# Reading a minibinder's interface with SufE

The binder covers a patch of helices and loops on SufE, a cysteine desulfuration protein from Actinomycetes. Leucines and a proline form a nonpolar stretch, bordered by glutamine, serine, threonines, a glutamate and an arginine.

Target sequence: MSLPAELAEIVADFKAVDGQDKLQLLLEFSSELPELPSHLEQAAMEPVPECQSPLFLDVDASDRDEVRLYFSAPAEAPTTRGFASILQQGLDGQSADAILAVPDDFYADLGLAALISPLRLRGMSAMLTRIKRRLS

The starting binder, 92 residues long: GILKELAEELYEIMKSESFRKKAGDDSESLEKFAEDFLENGNDVETVKKYYKELQELREKSKNKSIYDDVLEFLEFIIAMAKAAEKEEEEER

Structure prediction before any mutation:
Amino acid sequence: MSLPAELAEIVADFKAVDGQDKLQLLLEFSSELPELPSHLEQAAMEPVPECQSPLFLDVDASDRDEVRLYFSAPAEAPTTRGFASILQQGLDGQSADAILAVPDDFYADLGLAALISPLRLRGMSAMLTRIKRRLS
Amino acid sequence: GILKELAEELYEIMKSESFRKKAGDDSESLEKFAEDFLENGNDVETVKKYYKELQELREKSKNKSIYDDVLEFLEFIIAMAKAAEKEEEEER
């Protein structure tokens, strides 16, 4: 089972860099997280407490062939915000079936385990798990 | 270098109106922290000292989550500094 093309490209980009460049890439993803649309407020979103930073997500699967993903994460939390951005960029617009097929541990392929704490990696895993739960 | 750039970025975030609003009663102490960190956070050992200092401030606060966010940023800075140090050693 392969990743959606956009997510696979992101994984390849992370695999292509090491050390400082990999952390810089994560920071760039953090800066790219879209603002919430005007109709969506944080109070209506699902918290992801595993992140320990205030991360909120929403999954719009009203069209299961074109799922929309929304995240709210503070600018001061670049690791959490970067992970949210990776999932948003890699999965937004994909079908529910394609998202459900993403391996739960795909984040290991980003190669961040030597650079950031296991706590932060578990936050990314929790985001994906919660997205999949909303689609099931 | 990269540490100075990151310290400047954190300062601008912590100076912003949205951050001050979230900080509430902690706004004055966090502004002082941000100013001190911008001036002094130029090497990994100093950043680690500020990390510990911020943990102590966090324990005294009723708004622990705003401190957790800044602590995550400092963790990122420390990770970057460690990666830079390792790469310098490999180039020798």
């Amino acid at each position: 089972m392969s990743l959606p093309a956009e997510l696979a490209e992101i994984v390849a980009d992370f695999k292509a860099v090491d050390g400082q460049d990999k952390l810089q890439l994560l920071l760039e993803f953090s800066s790219e997280l879209p603002e919430l649309p005007s109709h969506l407020e944080q109070a209506a979103m699902e918290p992801v407490p595993e992140c320990q930073s205030p991360l909120f997500l929403d999954v719009d699967a009203s069209d299961r062939d074109e799922v929309r993903l929304y995240f709210s994460a503070p600018a001061e939390a670049p690791t959490t915000r970067g992970f949210a951005s990776i999932l948003q960029q890699g999965l937004d617009g994909q079908s529910a079936d394609a998202i459900l097929a993403v391996p739960d541990d795909f984040y290991a392929d980003l190669g961040l385990a030597a650079l950031i704490s296991p706590l932060r990696l578990r936050g990314m895993s929790a985001m994906l798990t919660r997205i999949k739960r909303r689609l099931s | 270098g990269i540490l100075k750039e990151l310290a400047e970025e954190l300062y601008e975030i912590m100076k912003s109106e949205s951050f001050r609003k979230k900080a509430g009663d902690d706004s004055e102490s966090l502004e002082k922290f941000a100013e001190d960190f911008l001036e002094n956070g130029n090497d990994v050992e100093t950043v680690k000292k500020y990390y510990k200092e911020l943990q102590e401030l966090r324990e005294k606060s009723k708004n622990k989550s705003i401190y957790d966010d800044v602590l995550e940023f400092l963790e990122f800075i420390i990770a970057m500094a460690k990666a830079a140090e390792k790469e310098e050693e490999e180039e020798r």

All structures and binding effects described here are computed predictions, and none is measured. Each variant adds mutations to the reference, the best binder so far, and is compared with it. Mutations are always in the binder: positions 2–13 lie in its first helix, 19 and 22 in its second, and 68–87 in its fifth, the main contact helix.

## Glu72 to Ala, Glu75 to Lys

Both glutamates form salt bridges with target Arg120, and Glu72 also hydrogen-bonds to target Ser53, Thr79 and Thr80. How does the variant fare without them?

Result: The pair is expected to hurt badly, and no reliable binding pose emerges. Alanine cannot make those side-chain bonds, and lysine probably repels the arginine.

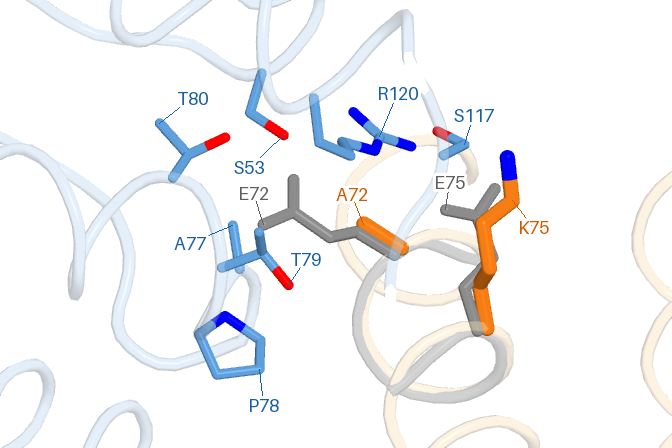
Glu72 to Ala and Glu75 to Lys, overlaid on the reference pose near target Thr80 and Arg120, with old side chains gray, new ones orange and target residues blue. Here and below, any dashes link polar atoms that lie close in one sampled model; the discussion ignores those that don't recur across predictions.

## Asp68 to Asn, Asp69 to Arg, Glu72 to Gln

Asp68 grazes target Gln52 and Ser53. Asp69 hydrogen-bonds to that serine but lies near the like-charged target Glu76, while Glu72 pairs with target Arg120. What does removing these acids do?

Result: Predicted binding is about unchanged, so the reference stays. Asn68 makes no lasting contact. Arg69 forms a salt bridge with target Glu76, while binder Lys22 loses its own. Gln72 gives up the Arg120 bridge and bonds to the target's Gln52 backbone. Gains and losses may cancel.

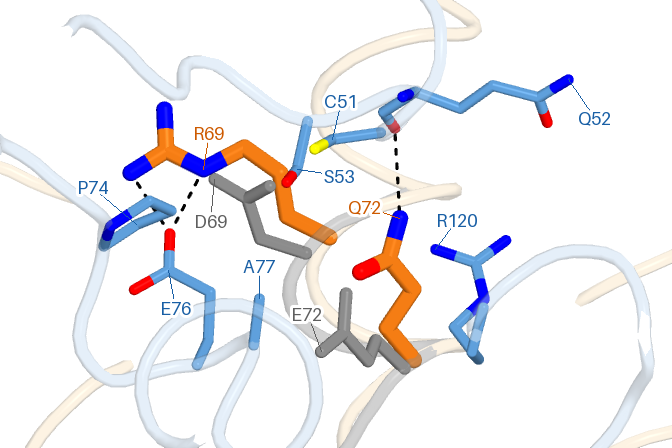
Glu72 to Gln and Asp69 to Arg beside target Gln52, Glu76 and Arg120.

## Val70 to Asp, Glu72 to Tyr

Val70 has no lasting target contact, whereas Glu72 bonds to the backbone of target Thr79 and Thr80. What follows from these replacements?

Result: They are expected to hurt severely, leaving the pose uncertain. Tyrosine may be too bulky for this polar site, and Asp70 could destabilize the binder's helix.

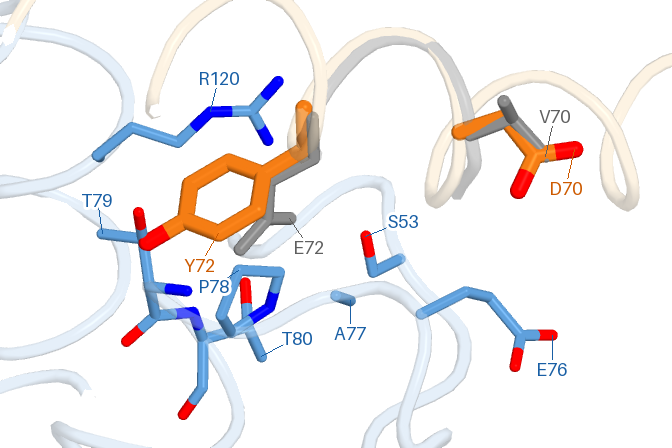
Glu72 to Tyr and Val70 to Asp, overlaid on the reference pose near target Thr79, Thr80 and Arg120.

## Phe73 to Tyr, Glu75 to Gln, Ala84 to Glu

Phe73 rests against target Glu76 and Pro78, Glu75 pairs with target Arg120, and Ala84 touches target Gln20. Do the substitutions help or hurt?

Result: Expect them to hurt greatly. No dependable pose is found, but the missing charge at 75 or the added polarity at either packing position could be responsible.

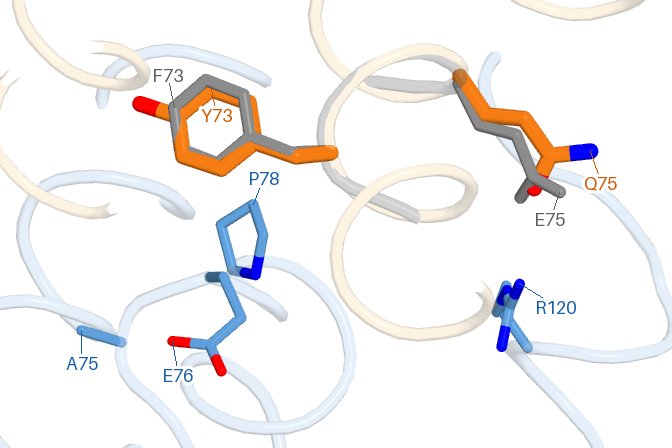
Phe73 to Tyr and Glu75 to Gln, overlaid on the reference pose near target Glu76, Pro78 and Arg120.

## Glu9 to Asp, Ala79 to Glu, Glu87 to Ile

Glu9 brushes target Leu27, Ala79 sits against target Leu23, and Glu87 hydrogen-bonds to target Gln20. How does this combination compare?

Result: It is expected to hurt heavily, with no clear pose. Plausibly, a charge suits the leucine poorly, and isoleucine cannot replace the glutamate's hydrogen bonds.

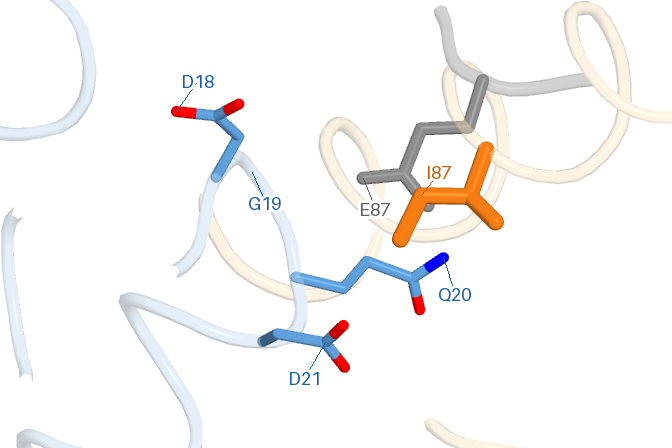
Glu87 to Ile, overlaid on the reference pose near target Gly19 and Gln20.

## Asp69 to Tyr, Phe73 to Leu

Asp69 bonds to target Ser53 and touches target Pro54, Pro74 and Glu76; Phe73 covers target Pro78. What happens when the ring moves from 73 to 69?

Result: The exchange is expected to hurt a great deal, and the binder cannot be placed reliably. Tyrosine may crowd the target's loops, while leucine lacks a flat face for the proline.

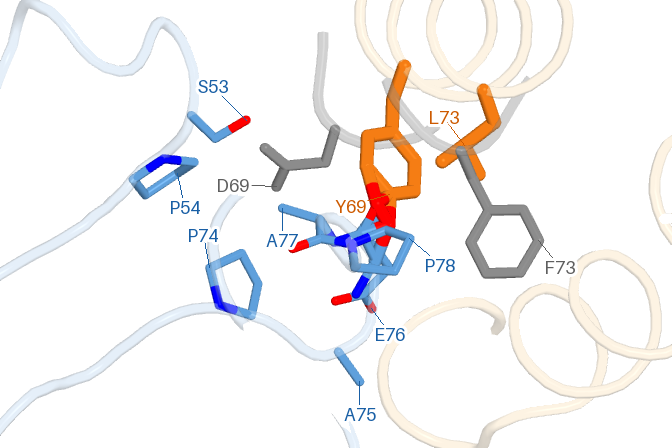
Asp69 to Tyr and Phe73 to Leu beside target Ser53, Glu76 and Pro78.

## Lys22 to Phe, Asp69 to Met, Phe76 to Trp

Lys22 pairs with target Glu76, Asp69 bonds to target Ser53, and Phe76 nestles among target Leu23, Leu27 and Pro78. What does more nonpolar bulk do?

Result: It is expected to hurt, and the pose is unresolved. The salt bridge can no longer form, and tryptophan may overfill the space between the leucines and proline.

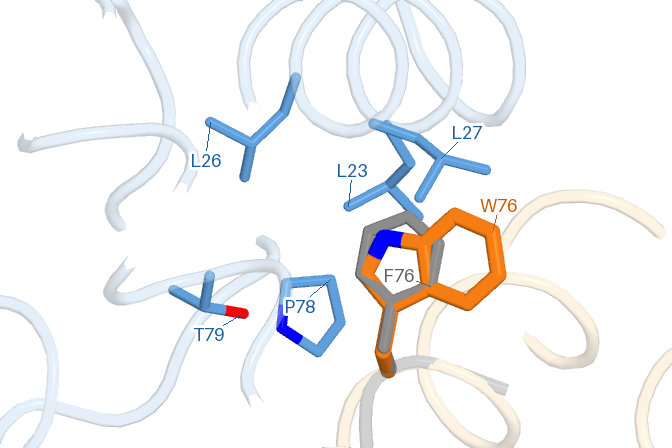
Phe76 to Trp among target Leu23, Leu27 and Pro78.

## Ala79 to Tyr, Met80 to Asn

Both original residues contact target Leu23, and Met80 also meets target Gln20. How does the new pair fare?

Result: These mutations are expected to hurt, with no trustworthy pose. Tyrosine may not fit, and short, polar asparagine probably covers the leucine less well.

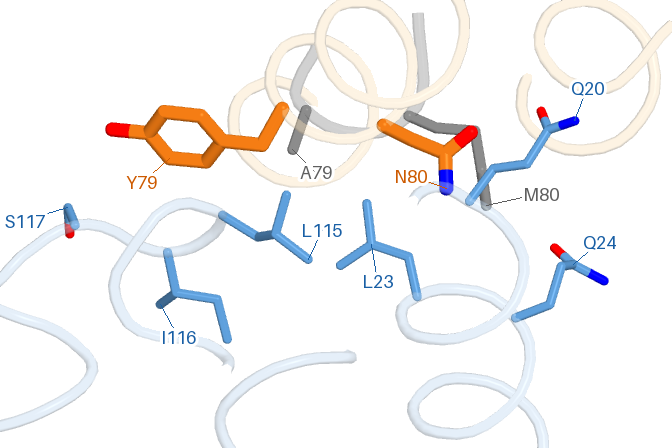
Ala79 to Tyr and Met80 to Asn near target Gln20, Leu23 and Leu115.

## Ala79 to Arg, Glu87 to Asn

Ala79 lies against target Leu23, and Glu87 bonds to the side chain and backbone of target Gln20. Which way does predicted binding move?

Result: Sharply down, as the pair is expected to hurt and yields no firm pose. Arginine may be too large and charged beside the leucine, and asparagine too short to reach the glutamine.

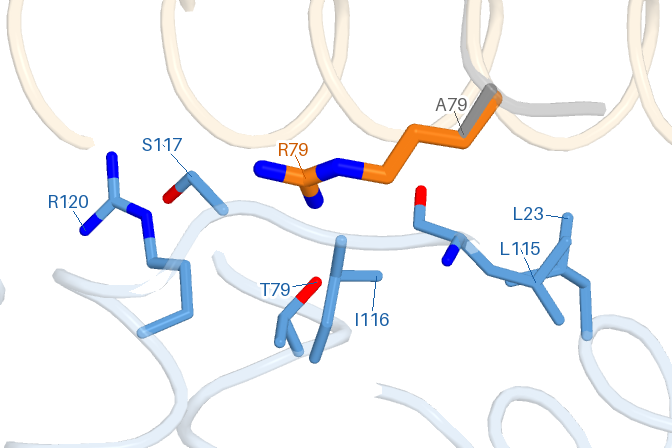
Ala79 to Arg, overlaid on the reference pose near target Leu23, Leu115 and Arg120.

## Lys22 to Arg, Ala84 to Ile

Lys22 forms a salt bridge with target Glu76, and Ala84 touches target Gln20. What do larger side chains bring?

Result: They are expected to help greatly, and this variant becomes the reference, carrying both mutations forward. Arg22 keeps the bridge and reaches target Pro54, while Ile84 lies against Gln20. Fuller packing at either site may explain the gain, which comes despite binder Glu72 losing its bond to target Ser53.

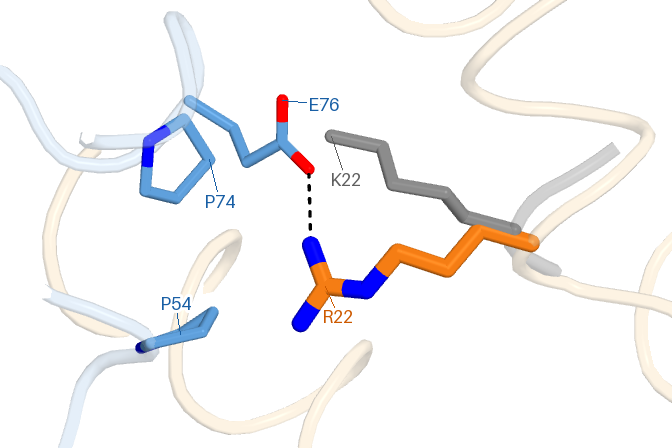
Lys22 to Arg beside target Pro54, Pro74 and Glu76.

## Ile2 to Val, Asp69 to Phe, Phe73 to Leu

Ile2 only skims target Gln24, Asp69 bonds to target Ser53, and Phe73 contacts target Glu76 and Pro78. How does this set compare with the new reference?

Result: It is expected to hurt badly, with no settled pose. As before, a ring at 69 accompanies leucine at 73, so their effects cannot be separated.

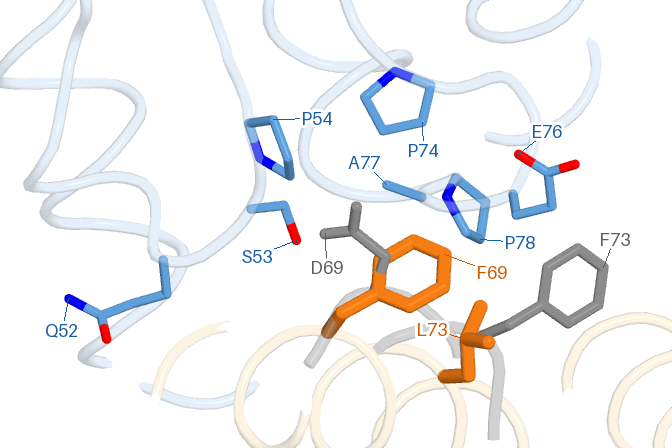
Asp69 to Phe and Phe73 to Leu beside target Ser53, Glu76 and Pro78.

## Arg22 to Met, Glu72 to Gln, Phe76 to Arg

Arg22 pairs with target Glu76, Glu72 pairs with target Arg120, and Phe76 contacts target Leu23, Leu27 and Pro78. What does rearranging the charges do?

Result: The pose becomes uncertain, and the mutations are expected to hurt severely. Gln72 appeared earlier without a net loss, so suspicion falls more on the missing charge at 22 and on arginine among the leucines.

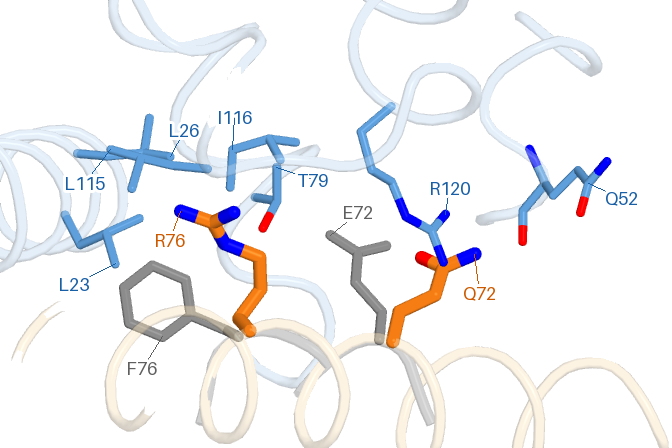
Glu72 to Gln and Phe76 to Arg, overlaid on the reference pose near target Leu23, Thr79 and Arg120.

## Glu72 to Asn, Glu75 to Gln, Glu87 to Asp

Glu72 and Glu75 both pair with target Arg120, and Glu87 bonds to target Gln20. How do these chemically related replacements fare?

Result: Together they are expected to hurt greatly, and no reliable pose remains. Neutralizing both of the arginine's partners is a likely cause, though Asp87 may also fall short of Gln20.

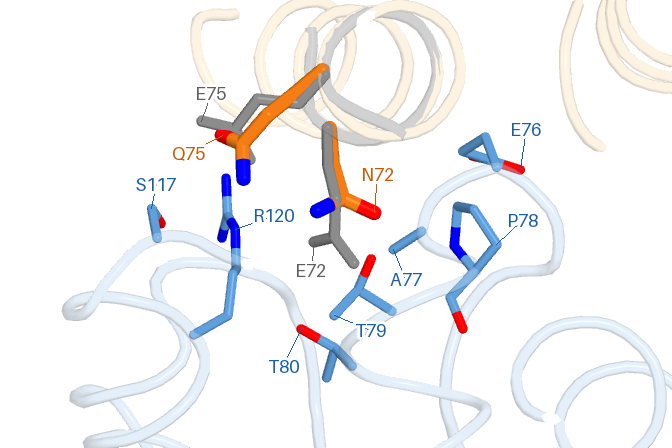
Glu72 to Asn and Glu75 to Gln, overlaid on the reference pose near target Thr79, Thr80 and Arg120.

## Arg22 to Ile, Ala79 to Asp

Arg22 contacts target Pro54 and Glu76, while Ala79 meets target Leu23. What is the effect of changing both?

Result: Expect this to hurt heavily; the binder has no dependable placement. Isoleucine cannot form the salt bridge, and aspartate probably pays a price for shedding water beside the leucine.

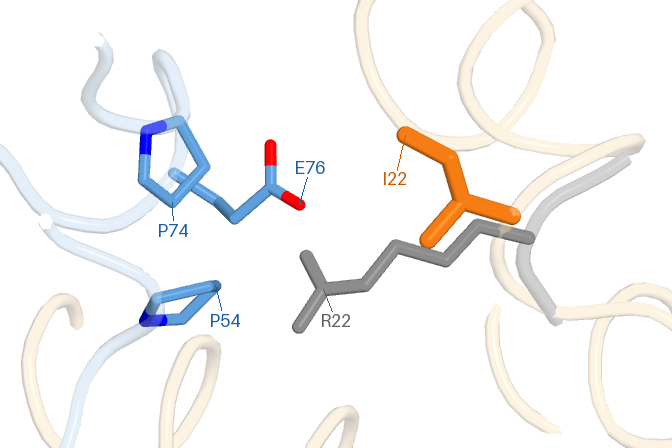
Arg22 to Ile, overlaid on the reference pose near target Pro54, Pro74 and Glu76.

## Glu12 to Asp, Ala79 to Ser

Glu12 has no lasting target contact, and Ala79 touches target Leu23. What comes of these small changes?

Result: They are expected to hurt a great deal. Asp12 stays clear of the target, Ser79 keeps the Leu23 contact and bonds to the target's Leu115 backbone, and binder Glu72 regains its bond to target Ser53. These contacts do not explain the loss, though both new residues generally favor helices less.

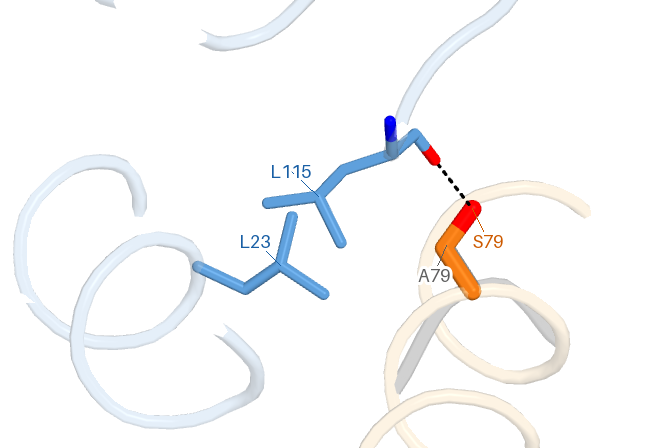
Ala79 to Ser beside target Leu23 and Leu115.

## Phe19 to Tyr, Ala79 to Glu

Phe19 rests on target Glu76, and Ala79 on target Leu23. Do the more polar replacements help or hurt?

Result: They are expected to hurt badly, although binder Glu72 again bonds to target Ser53. Tyr19 preserves its contact, but Glu79 leaves Leu23 for target Leu115. A charge in these nonpolar surroundings seems the likelier problem.

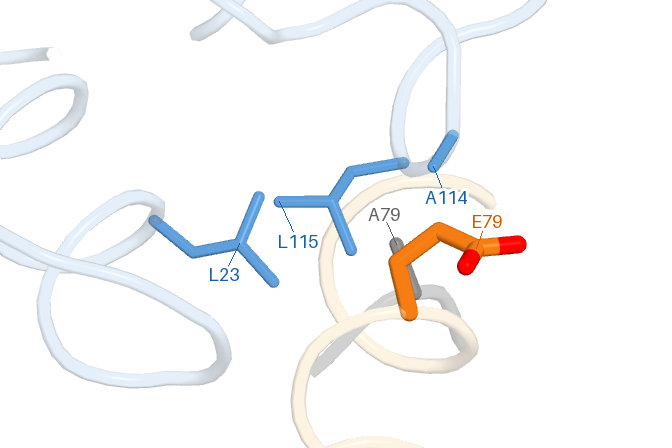
Ala79 to Glu near target Leu23, Ala114 and Leu115.

## Glu72 to Asp, Ala79 to Asn

Glu72 bonds to target Thr79, Thr80 and Arg120, and Ala79 contacts target Leu23. How does a shorter acid fare alongside an amide?

Result: The combination is expected to hurt severely and gives no clear pose. Asparagine may suit the leucine poorly, like other polar replacements at 79, but Asp72's share is unknown.

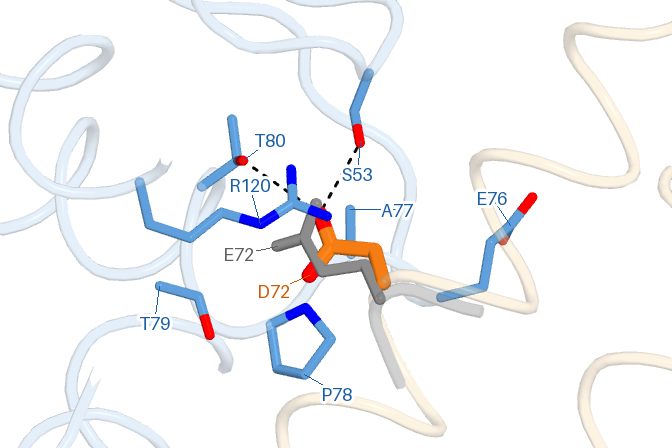
Glu72 to Asp near target Thr79, Thr80 and Arg120.

## Glu8 to Gln, Asp69 to Ser, Glu72 to Asp

Glu8 has no lasting target contact. Asp69 bonds to target Ser53 near the like-charged target Glu76, and Glu72 bonds to target Thr79, Thr80 and Arg120. What does this set do?

Result: It is expected to help greatly, and all three mutations enter the reference. Gln8 remains out of contact. Ser69 touches target Pro74 and hydrogen-bonds to Glu76, probably relieving repulsion. Asp72 keeps the glutamate's partners and adds bonds to Ser53 and the Thr79 side chain, while binder Phe73 gains a backbone-to-backbone bond with target Glu76.

No mutation can be credited alone, but Asp72 evidently can fit, which points toward Asn79 as the previous variant's problem.

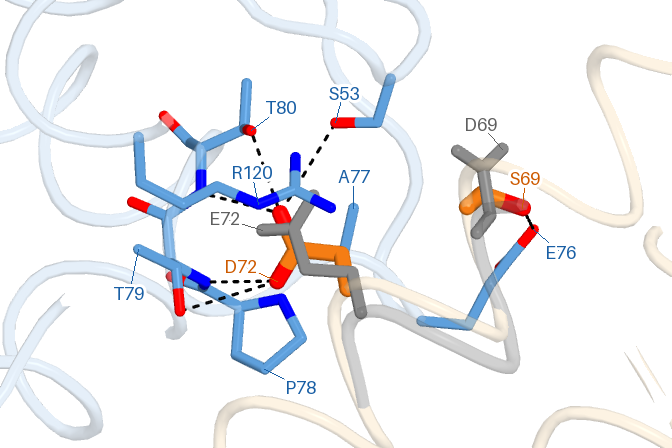
Glu72 to Asp and Asp69 to Ser beside target Ser53, Glu76, Thr79, Thr80 and Arg120.

## The best design and what SufE wants

The best design carries Glu8 to Gln, Lys22 to Arg, Asp69 to Ser, Glu72 to Asp and Ala84 to Ile. It is expected to bind far better than the starting binder, and its interface is predicted with confidence.

Final sequence: GILKELAQELYEIMKSESFRKRAGDDSESLEKFAEDFLENGNDVETVKKYYKELQELREKSKNKSIYDSVLDFLEFIIAMAKAIEKEEEEER

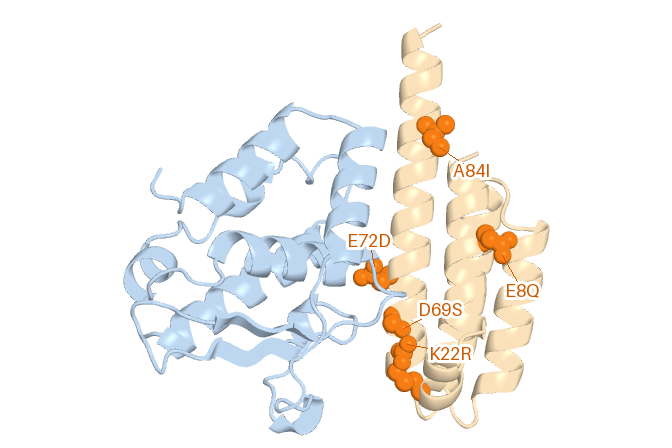
The final complex, with the target pale blue, the binder pale orange and side chains that differ from the start shown as orange spheres.

Because mutations come in groups, preferences at single positions are inferences. At the polar site, the predictions favor acids at binder positions 72 and 75 facing target Arg120, with Asp72 also bonding to target Ser53, Thr79 and Thr80. Around target Glu76, they favor arginine at 22 and a small, neutral hydrogen-bonding residue at 69, with binder Ile13 and Phe19 supplying packing.

Across target Leu23, Leu27 and Pro78, the predictions favor keeping binder Phe73, Phe76, Ala79 and Met80. Beside target Gln20, they favor nonpolar Ala83 and Ile84, with Glu87 providing hydrogen bonds.

They argue against polar or bulky residues at binder position 79, large hydrophobic ones at 69, a charge at 76, and giving up the charge at 22 or 75.